The target is the copper homeostasis periplasmic binding protein CopC from Phenylobacterium sp.

Target sequence: MSPKLAAVLLTLAASSLGGAAQAHAYLESAAPAVDGMSAPPAEIRITFSEEIVTKFSGLTLKNGAGKKVAVGKPKAGADKSVLIVPVKAKLAPGPYDVEWFCVSADTHRMKGHYRFTVR

Starting nanobody, numbered sequentially along the chain: QVQLVESGGGLVQAGGSLRLSCAASGSIFNSDFMGWYRQAPGKQRELVAVIINGEITRYADSVEGRSTISSDNAKNTVYLQLSSLKPEDTAVYYCNALIVSRGVPYSQEDYWGQGTQVTVSS

Predicted structure:
Amino acid sequence: MSPKLAAVLLTLAASSLGGAAQAHAYLESAAPAVDGMSAPPAEIRITFSEEIVTKFSGLTLKNGAGKKVAVGKPKAGADKSVLIVPVKAKLAPGPYDVEWFCVSADTHRMKGHYRFTVR
Amino acid sequence: QVQLVESGGGLVQAGGSLRLSCAASGSIFNSDFMGWYRQAPGKQRELVAVIINGEITRYADSVEGRSTISSDNAKNTVYLQLSSLKPEDTAVYYCNALIVSRGVPYSQEDYWGQGTQVTVSS
Repeated sequence: MSPKLAAVLLTLAASSLGGAAQAHAYLESAAPAVDGMSAPPAEIRITFSEEIVTKFSGLTLKNGAGKKVAVGKPKAGADKSVLIVPVKAKLAPGPYDVEWFCVSADTHRMKGHYRFTVR
Repeated sequence: QVQLVESGGGLVQAGGSLRLSCAASGSIFNSDFMGWYRQAPGKQRELVAVIINGEITRYADSVEGRSTISSDNAKNTVYLQLSSLKPEDTAVYYCNALIVSRGVPYSQEDYWGQGTQVTVSS
């Protein structure tokens, strides 16, 4: 890609698809991992691309039957980009859907969804 | 067409109460985020309270314990009840709604009202 046109994709790690999220928080990683398998977790951790406001951030958890699973109060990690949500119940094996929402430090709002599986 | 209409602002004595209302069109009312921002003169706009998925409420520290966000589905209206008002609560209060499409790709539509002035006299 030429420098004029290539500004589209190659040297810009943060803007490669859809010009998305230059100013917005998005999910960088999670534990349990996005689309991953794990032992029953005691908590769900989400690392966002930027600092978030924990007070306005959180998630809901549903099992494979679509039933809400109890989660605890969201906590900040040591890194202010990390959201930690305790899991109140021991999770049975199967798929789980995480619906997350966050507010970045600059007050932008984002929402997303991912799945993990408990073995 | 007007999609969010705030009301209920005005002049109030310190220690008093107000209820702000935000009437939304039906399609906007079911937003993923609905809530209230405020902007005082010379300050950045700040998030005051939000109701998420019509269910989960969150509050800024500055108003926690003296504010309640709620909704009335029959009237497509979101309320912010403020009590124990202080002079520092003086601001223009804006209703806001955010719709996040779950399609591929995800998209977001952000809606703002025109604002309602709250003035707290000491």

All structures and effects on binding described here are computed predictions, not laboratory measurements.

## Trial 1

The binder receives F33M, N53D, E55R and Y59R. Originally, F33 rests against target F101, R109 and K111, N53 hydrogen-bonds to target K111, E55 forms a salt bridge with target K68, and Y59 grazes target K55 and F56. The variant is predicted to bind worse than the starting design. It cannot be placed reliably on the target. Arginine facing K68 may be repulsive, but no single change can be blamed.

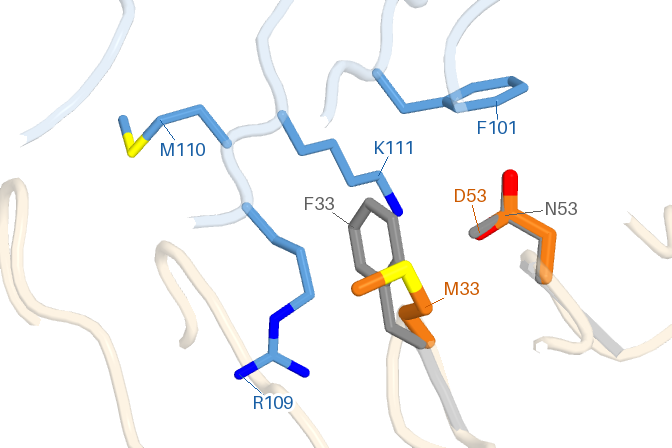
F33M and N53D overlaid on the earlier pose near target F101, R109 and K111, with old side chains gray, new ones orange and target residues blue. Each close-up shows one of several predicted models, with close polar atoms joined by dashes; the text follows the consensus of the predictions, so the two can differ.

## Trial 2

L98M replaces a CDR3 leucine that lies against target R109. Predicted affinity is similar, and the starting design is retained. Methionine makes the same contact, suggesting that either medium-sized hydrophobic side chain can cover the aliphatic stem of the arginine.

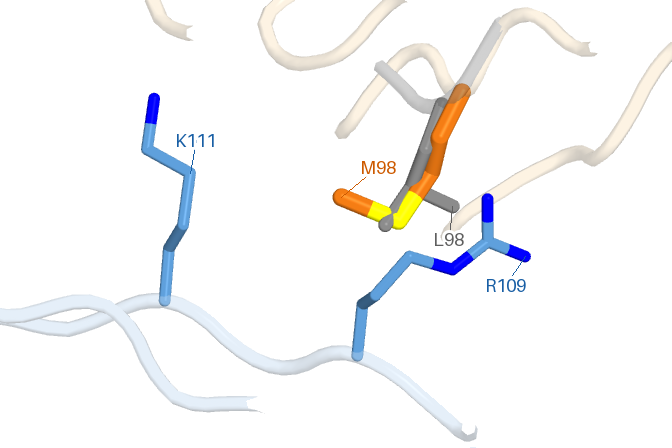
L98M beside target R109 and K111.

## Trial 3

I56V, R58Q, Y59F and L98K are combined. Binder I56 contacts target F101, R58 hydrogen-bonds to the backbone of target K55 and leans on F56, Y59 skims those same two residues, and L98 meets target R109. Grafting these changes onto the starting design loosens its predicted grip. No dependable pose emerges. Lysine beside R109 and the loss of R58 are plausible but unseparated causes.

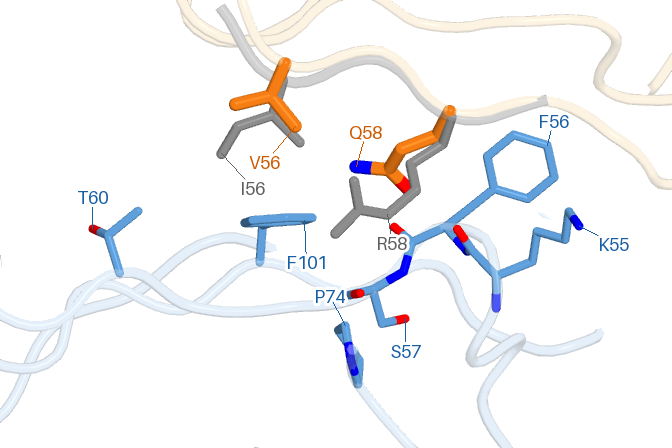
R58Q and I56V overlaid on the earlier pose near target K55, F56 and F101.

## Trial 4

I52Y enlarges a CDR2 residue that touches target F101. Modelling suggests better binding, and the variant becomes the best design so far. Tyrosine retains F101, reaches target K111 and hydrogen-bonds to target E99, so its ring and hydroxyl may both contribute. Elsewhere, hydrogen bonds involving the backbone now join binder F33 to target R109 and binder Q108 to K111. Binder Y37 and N53 lose their bonds to R109 and K111, respectively, while binder R102 no longer sits near the like charge of K111.

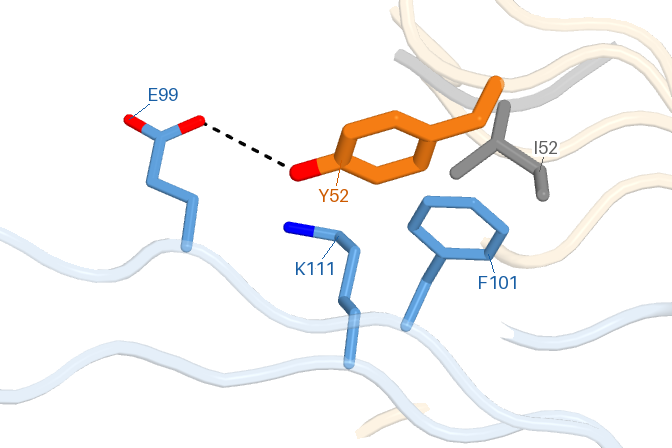
I52Y with target E99, F101 and K111.

## Trial 5

R102L alters a CDR3 arginine that now has no persistent target contact. With this change, binding is expected to be poorer, so arginine stays. Leucine also fails to settle against the target, and the contacts do not explain the decline.

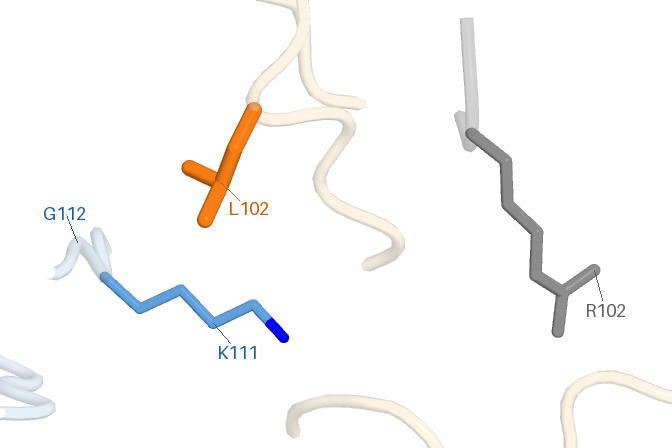
R102L near target K111 and G112.

## Trial 6

V100I adds a carbon to a CDR3 side chain resting on target K111. This variant is predicted to bind worse and is set aside. Isoleucine keeps the contact, but binder F33 loses target F101 and its backbone bond to R109, and binder Y52 loses its bond to target E99. In this pose, the extra bulk may disturb nearby packing.

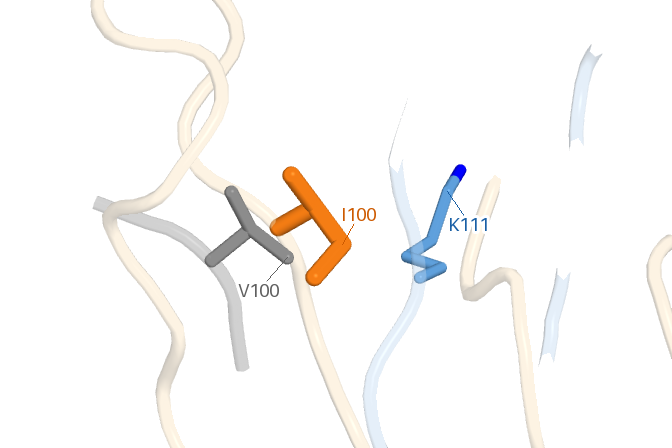
V100I beside target K111.

## Trial 7

L98R puts a positive charge where the binder's leucine contacts target R109 and M110. Predicted affinity is far lower than for the best design so far. The bound arrangement is uncertain, but repulsion from R109 is a likely cause, consistent with the tolerance of neutral methionine in trial 2.

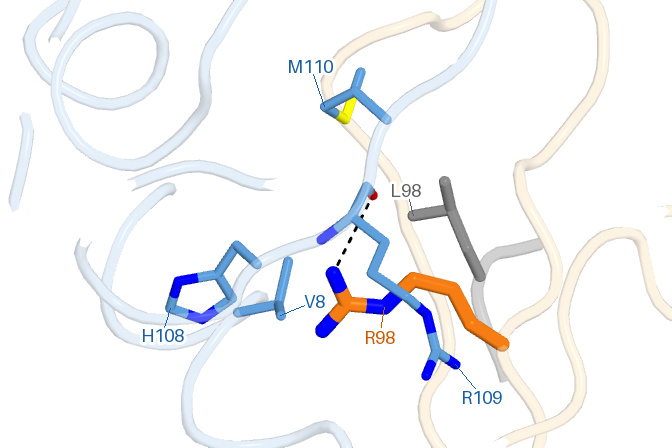
L98R with target H108, R109 and M110.

## Trial 8

Y52K, R58L, V100T and D110S are introduced together. Binder Y52 engages target E99, F101 and K111, R58 holds target K55 and F56, V100 touches K111, and D110 only brushes target H108. The changes greatly loosen the modelled grip and are dropped. No reliable pose results. Removing several contacts while adding a lysine near K111 could account for this, though the individual effects are unknown.

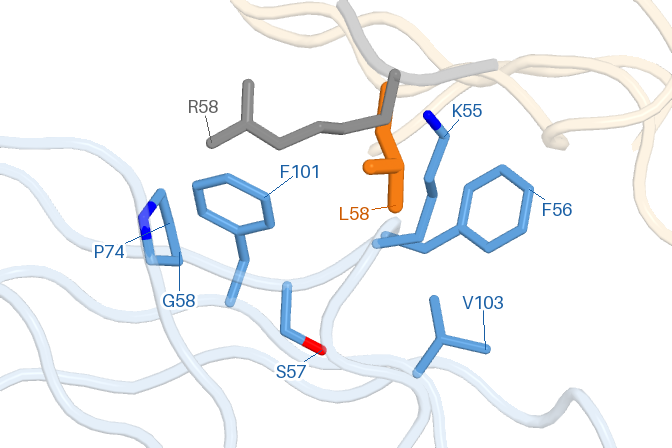
R58L overlaid on the earlier pose near target K55, F56, S57 and F101.

## Trial 9

Y59L replaces a CDR2 tyrosine in only marginal contact with target K55 and F56. The calculation suggests much poorer binding, and tyrosine is retained. The variant has no well-defined placement. Such slight contacts do not explain so large a loss, although the ring might support the segment carrying binder R58.

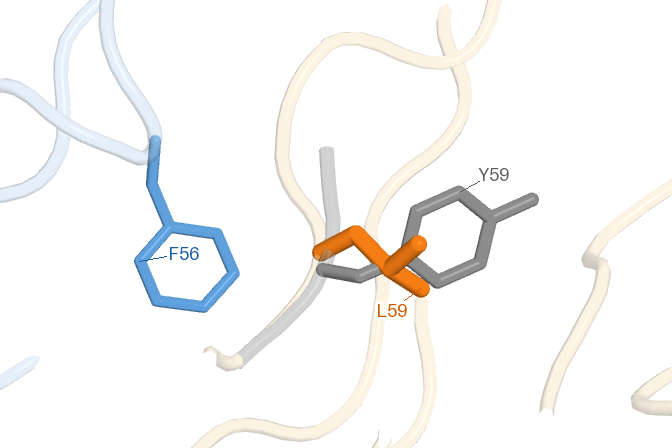
Y59L overlaid on the earlier pose near target F56.

## Trial 10

The changes are F33L, Y52F, R58K and Q108Y. Beforehand, binder F33 contacts target F101 and R109, Y52 contacts target E99, F101 and K111, R58 contacts target K55 and F56, and Q108 contacts target M110 and K111. Binding is expected to be poorer than for the best design so far. The new residues all still pack against the target, but the hydrogen bonds from these positions to R109, E99 and the backbones of K55 and K111 disappear. Packing alone apparently does not compensate.

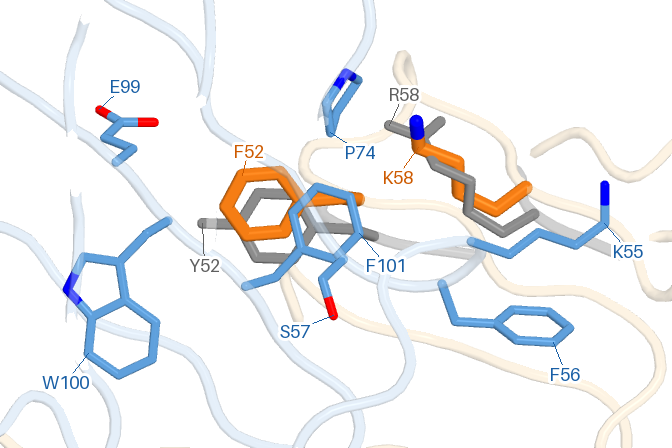
R58K and Y52F with target K55, F56, E99, W100 and F101.

## Trial 11

N30G, Y52I, V100I and Q108E are made together. Binder N30 has no lasting contact, Y52 engages target E99, F101 and K111, V100 touches K111, and Q108 lies on target M110 while bonding to the K111 backbone. The variant is predicted to bind better, and all four changes carry forward.

The pose shifts. The restored I52 contacts only F101, I100 spans M110 and K111, E108 grazes target H108 and R109, and G30 remains unengaged. Binder R58 gains a hydrogen bond to the backbone of target S57. Binder Y37 exchanges its bond to the target T107 backbone for one to R109, and F33 gains M110 while losing F101 and its backbone bond to R109. Since V100I alone was unfavorable and Y52I undoes an earlier gain, the benefit probably depends on the combination and its altered pose.

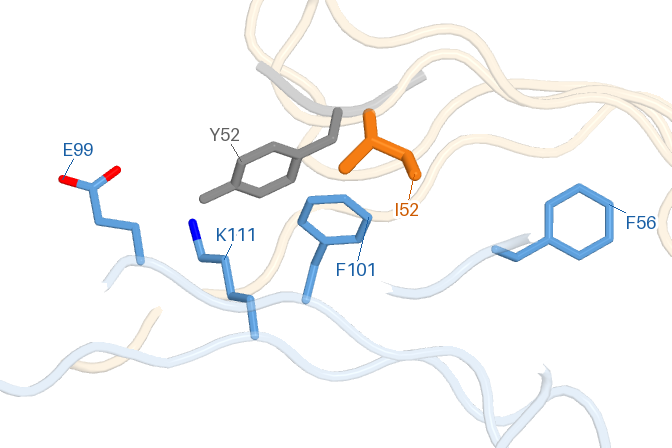
Y52I with target F56, E99, F101 and K111.

## Trial 12

I52L moves the branch point of the binder side chain lying against target F101. Computed affinity is far lower, so isoleucine stays. Leucine still reaches F101, as binder F33 now does, but the pose moves and binder R58 loses its bond to target S57. Side-chain shape here may help set how the nanobody sits.

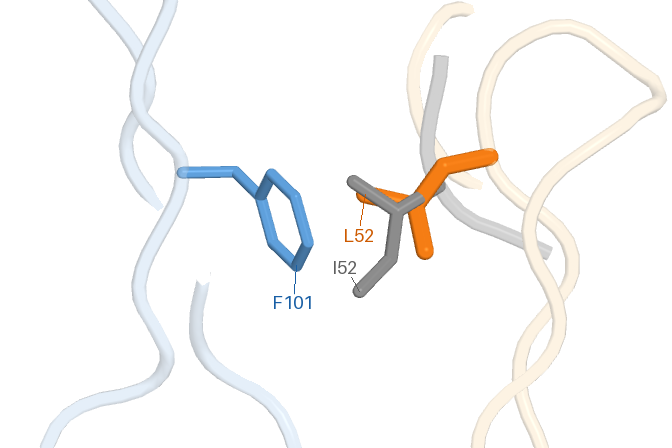
I52L beside target F101.

## Trial 13

R58K replaces the binder arginine that bonds to the backbones of target K55 and S57 and lies against F56 and F101. Grafting it onto the best design so far weakens the predicted grip. Lysine preserves the charge and aromatic contacts but makes neither backbone bond, although binder N53 regains its bond to target K111. Arginine's branched array of hydrogen-bond donors is probably what matters.

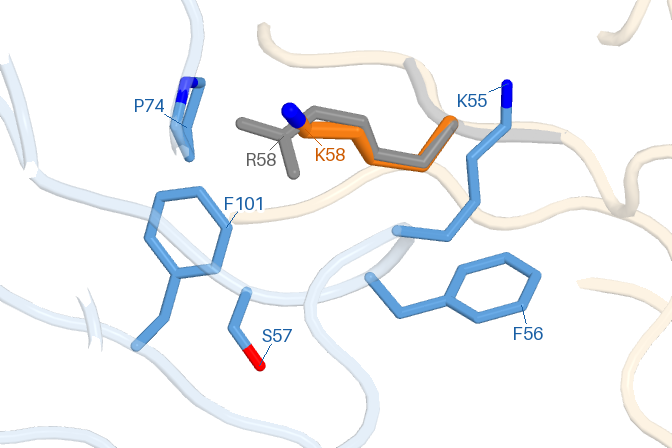
R58K with target K55, F56, S57 and F101.

## Trial 14

R102L is tried again, with the binder's arginine now resting against target K111. Modelling suggests much better binding, and the change is kept. Leucine also contacts K111, and the backbone of binder I100 gains a hydrogen bond to that lysine. Removing a positive charge may let CDR3 settle closer. In trial 5, the arginine had no stable contact and so perhaps little repulsion to relieve.

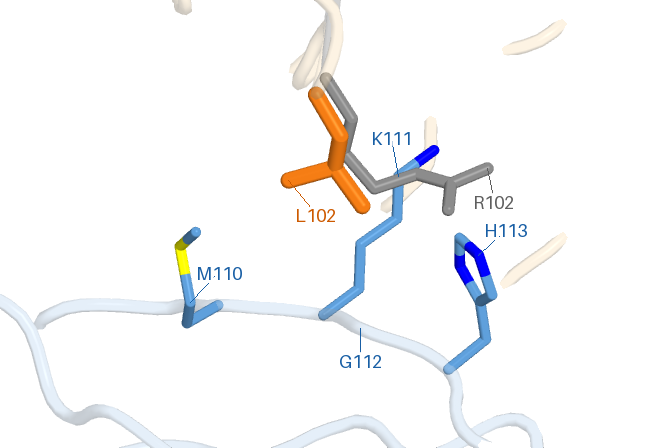
R102L with target M110, K111, G112 and H113.

## Trial 15

R58F substitutes a ring for the binder arginine that engages target K55, F56, S57 and F101. Binding is expected to be far poorer than for the best design so far. No trustworthy pose is obtained. The phenylalanine side chain cannot donate hydrogen bonds to the target backbone, which likely outweighs any aromatic packing.

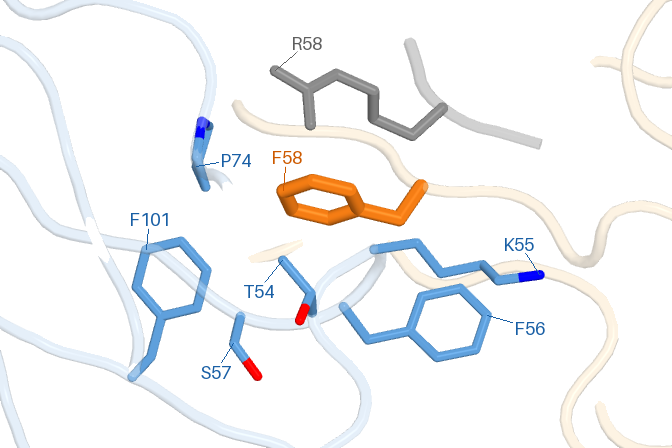
R58F near target K55, F56, S57 and F101.

## Trial 16

L98W enlarges the binder residue covering target R109. The variant is predicted to bind much worse and is discarded. Tryptophan reaches both R109 and target M110, but binder F33 loses M110, and binder R58 trades packing against target F101 for K55. The indole may be too bulky to fit without displacing other contacts.

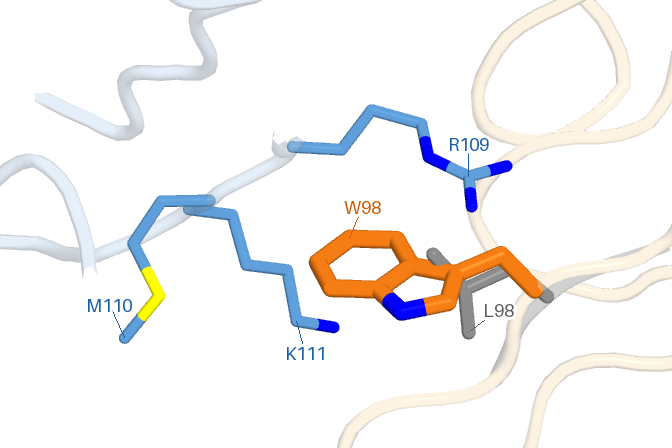
L98W with target R109, M110 and K111.

## Trial 17

S107T adds a methyl group to a CDR3 serine with no sustained target contact. Predicted affinity is similar, and serine is retained. Threonine likewise finds no partner, as fits a position outside the interface.

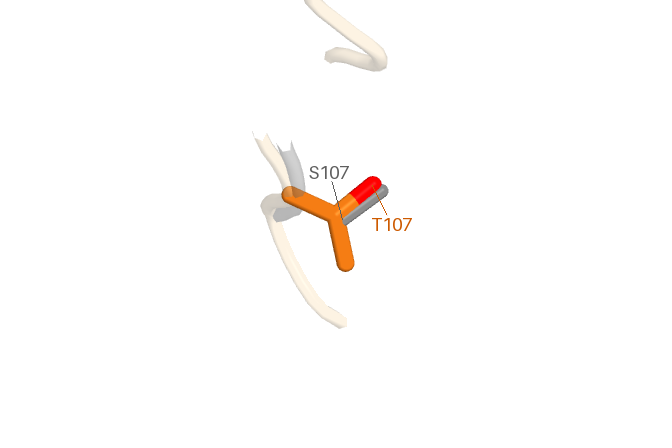
S107T in the binder, with no target residue close enough to draw.

## Trial 18

S31I, N53D, E55D and S107T are combined. Of the original binder residues, only E55 has a stable contact, its salt bridge to target K68. Adding these changes to the best design so far loosens its modelled grip. D55 keeps the bridge and the other three remain unengaged, but hydrogen bonds from binder R58 to target S57 and from binder I100 to target K111 are lost. The effect appears indirect and cannot be assigned to one change.

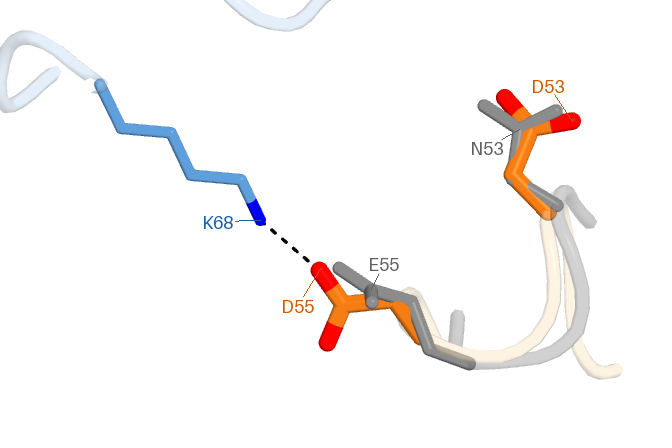
E55D and N53D with target K68.

## What the predictions favor

The best design overall comes from trial 14. It carries N30G, V100I, R102L and Q108E and is predicted to bind far better than the start, with a confidently modelled interface.

Final sequence: QVQLVESGGGLVQAGGSLRLSCAASGSIFGSDFMGWYRQAPGKQRELVAVIINGEITRYADSVEGRSTISSDNAKNTVYLQLSSLKPEDTAVYYCNALIISLGVPYSEEDYWGQGTQVTVSS

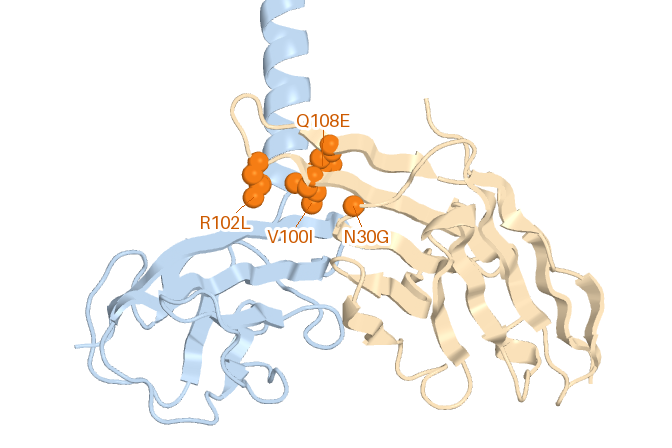
The final complex, with the target pale blue, the binder pale orange and side chains that differ from the start as orange spheres.

The predictions favor hydrophobic cover for the target's aromatic residues, with binder L47 and V50 on F56, and binder I52 and I56 on F101. Position 52 is sensitive to shape and context: tyrosine helps in the starting design, while isoleucine is much preferred to leucine in the later pose. Binder position 58 favors arginine, which bonds to the backbones of target K55 and S57, and the neighboring Y59 is best preserved.

The target's basic residues favor acidic, polar and aliphatic partners. Binder D32 pairs with target K111, E55 with K68, D61 and E64 with K55, and D110 with R109. Binder Y37 and N96 also hydrogen-bond to R109, and binder E108 to target H24, though none of these is tested alone. Along target R109 to K111, the models favor leucine or methionine at binder position 98 and, in the final pose, I100 and L102, flanked by binder F33 and Y106.

The predictions argue against positive charge facing target R109 or K111, a bulky ring at binder position 98, and changes that sacrifice hydrogen bonds to the target backbone, even when they look conservative.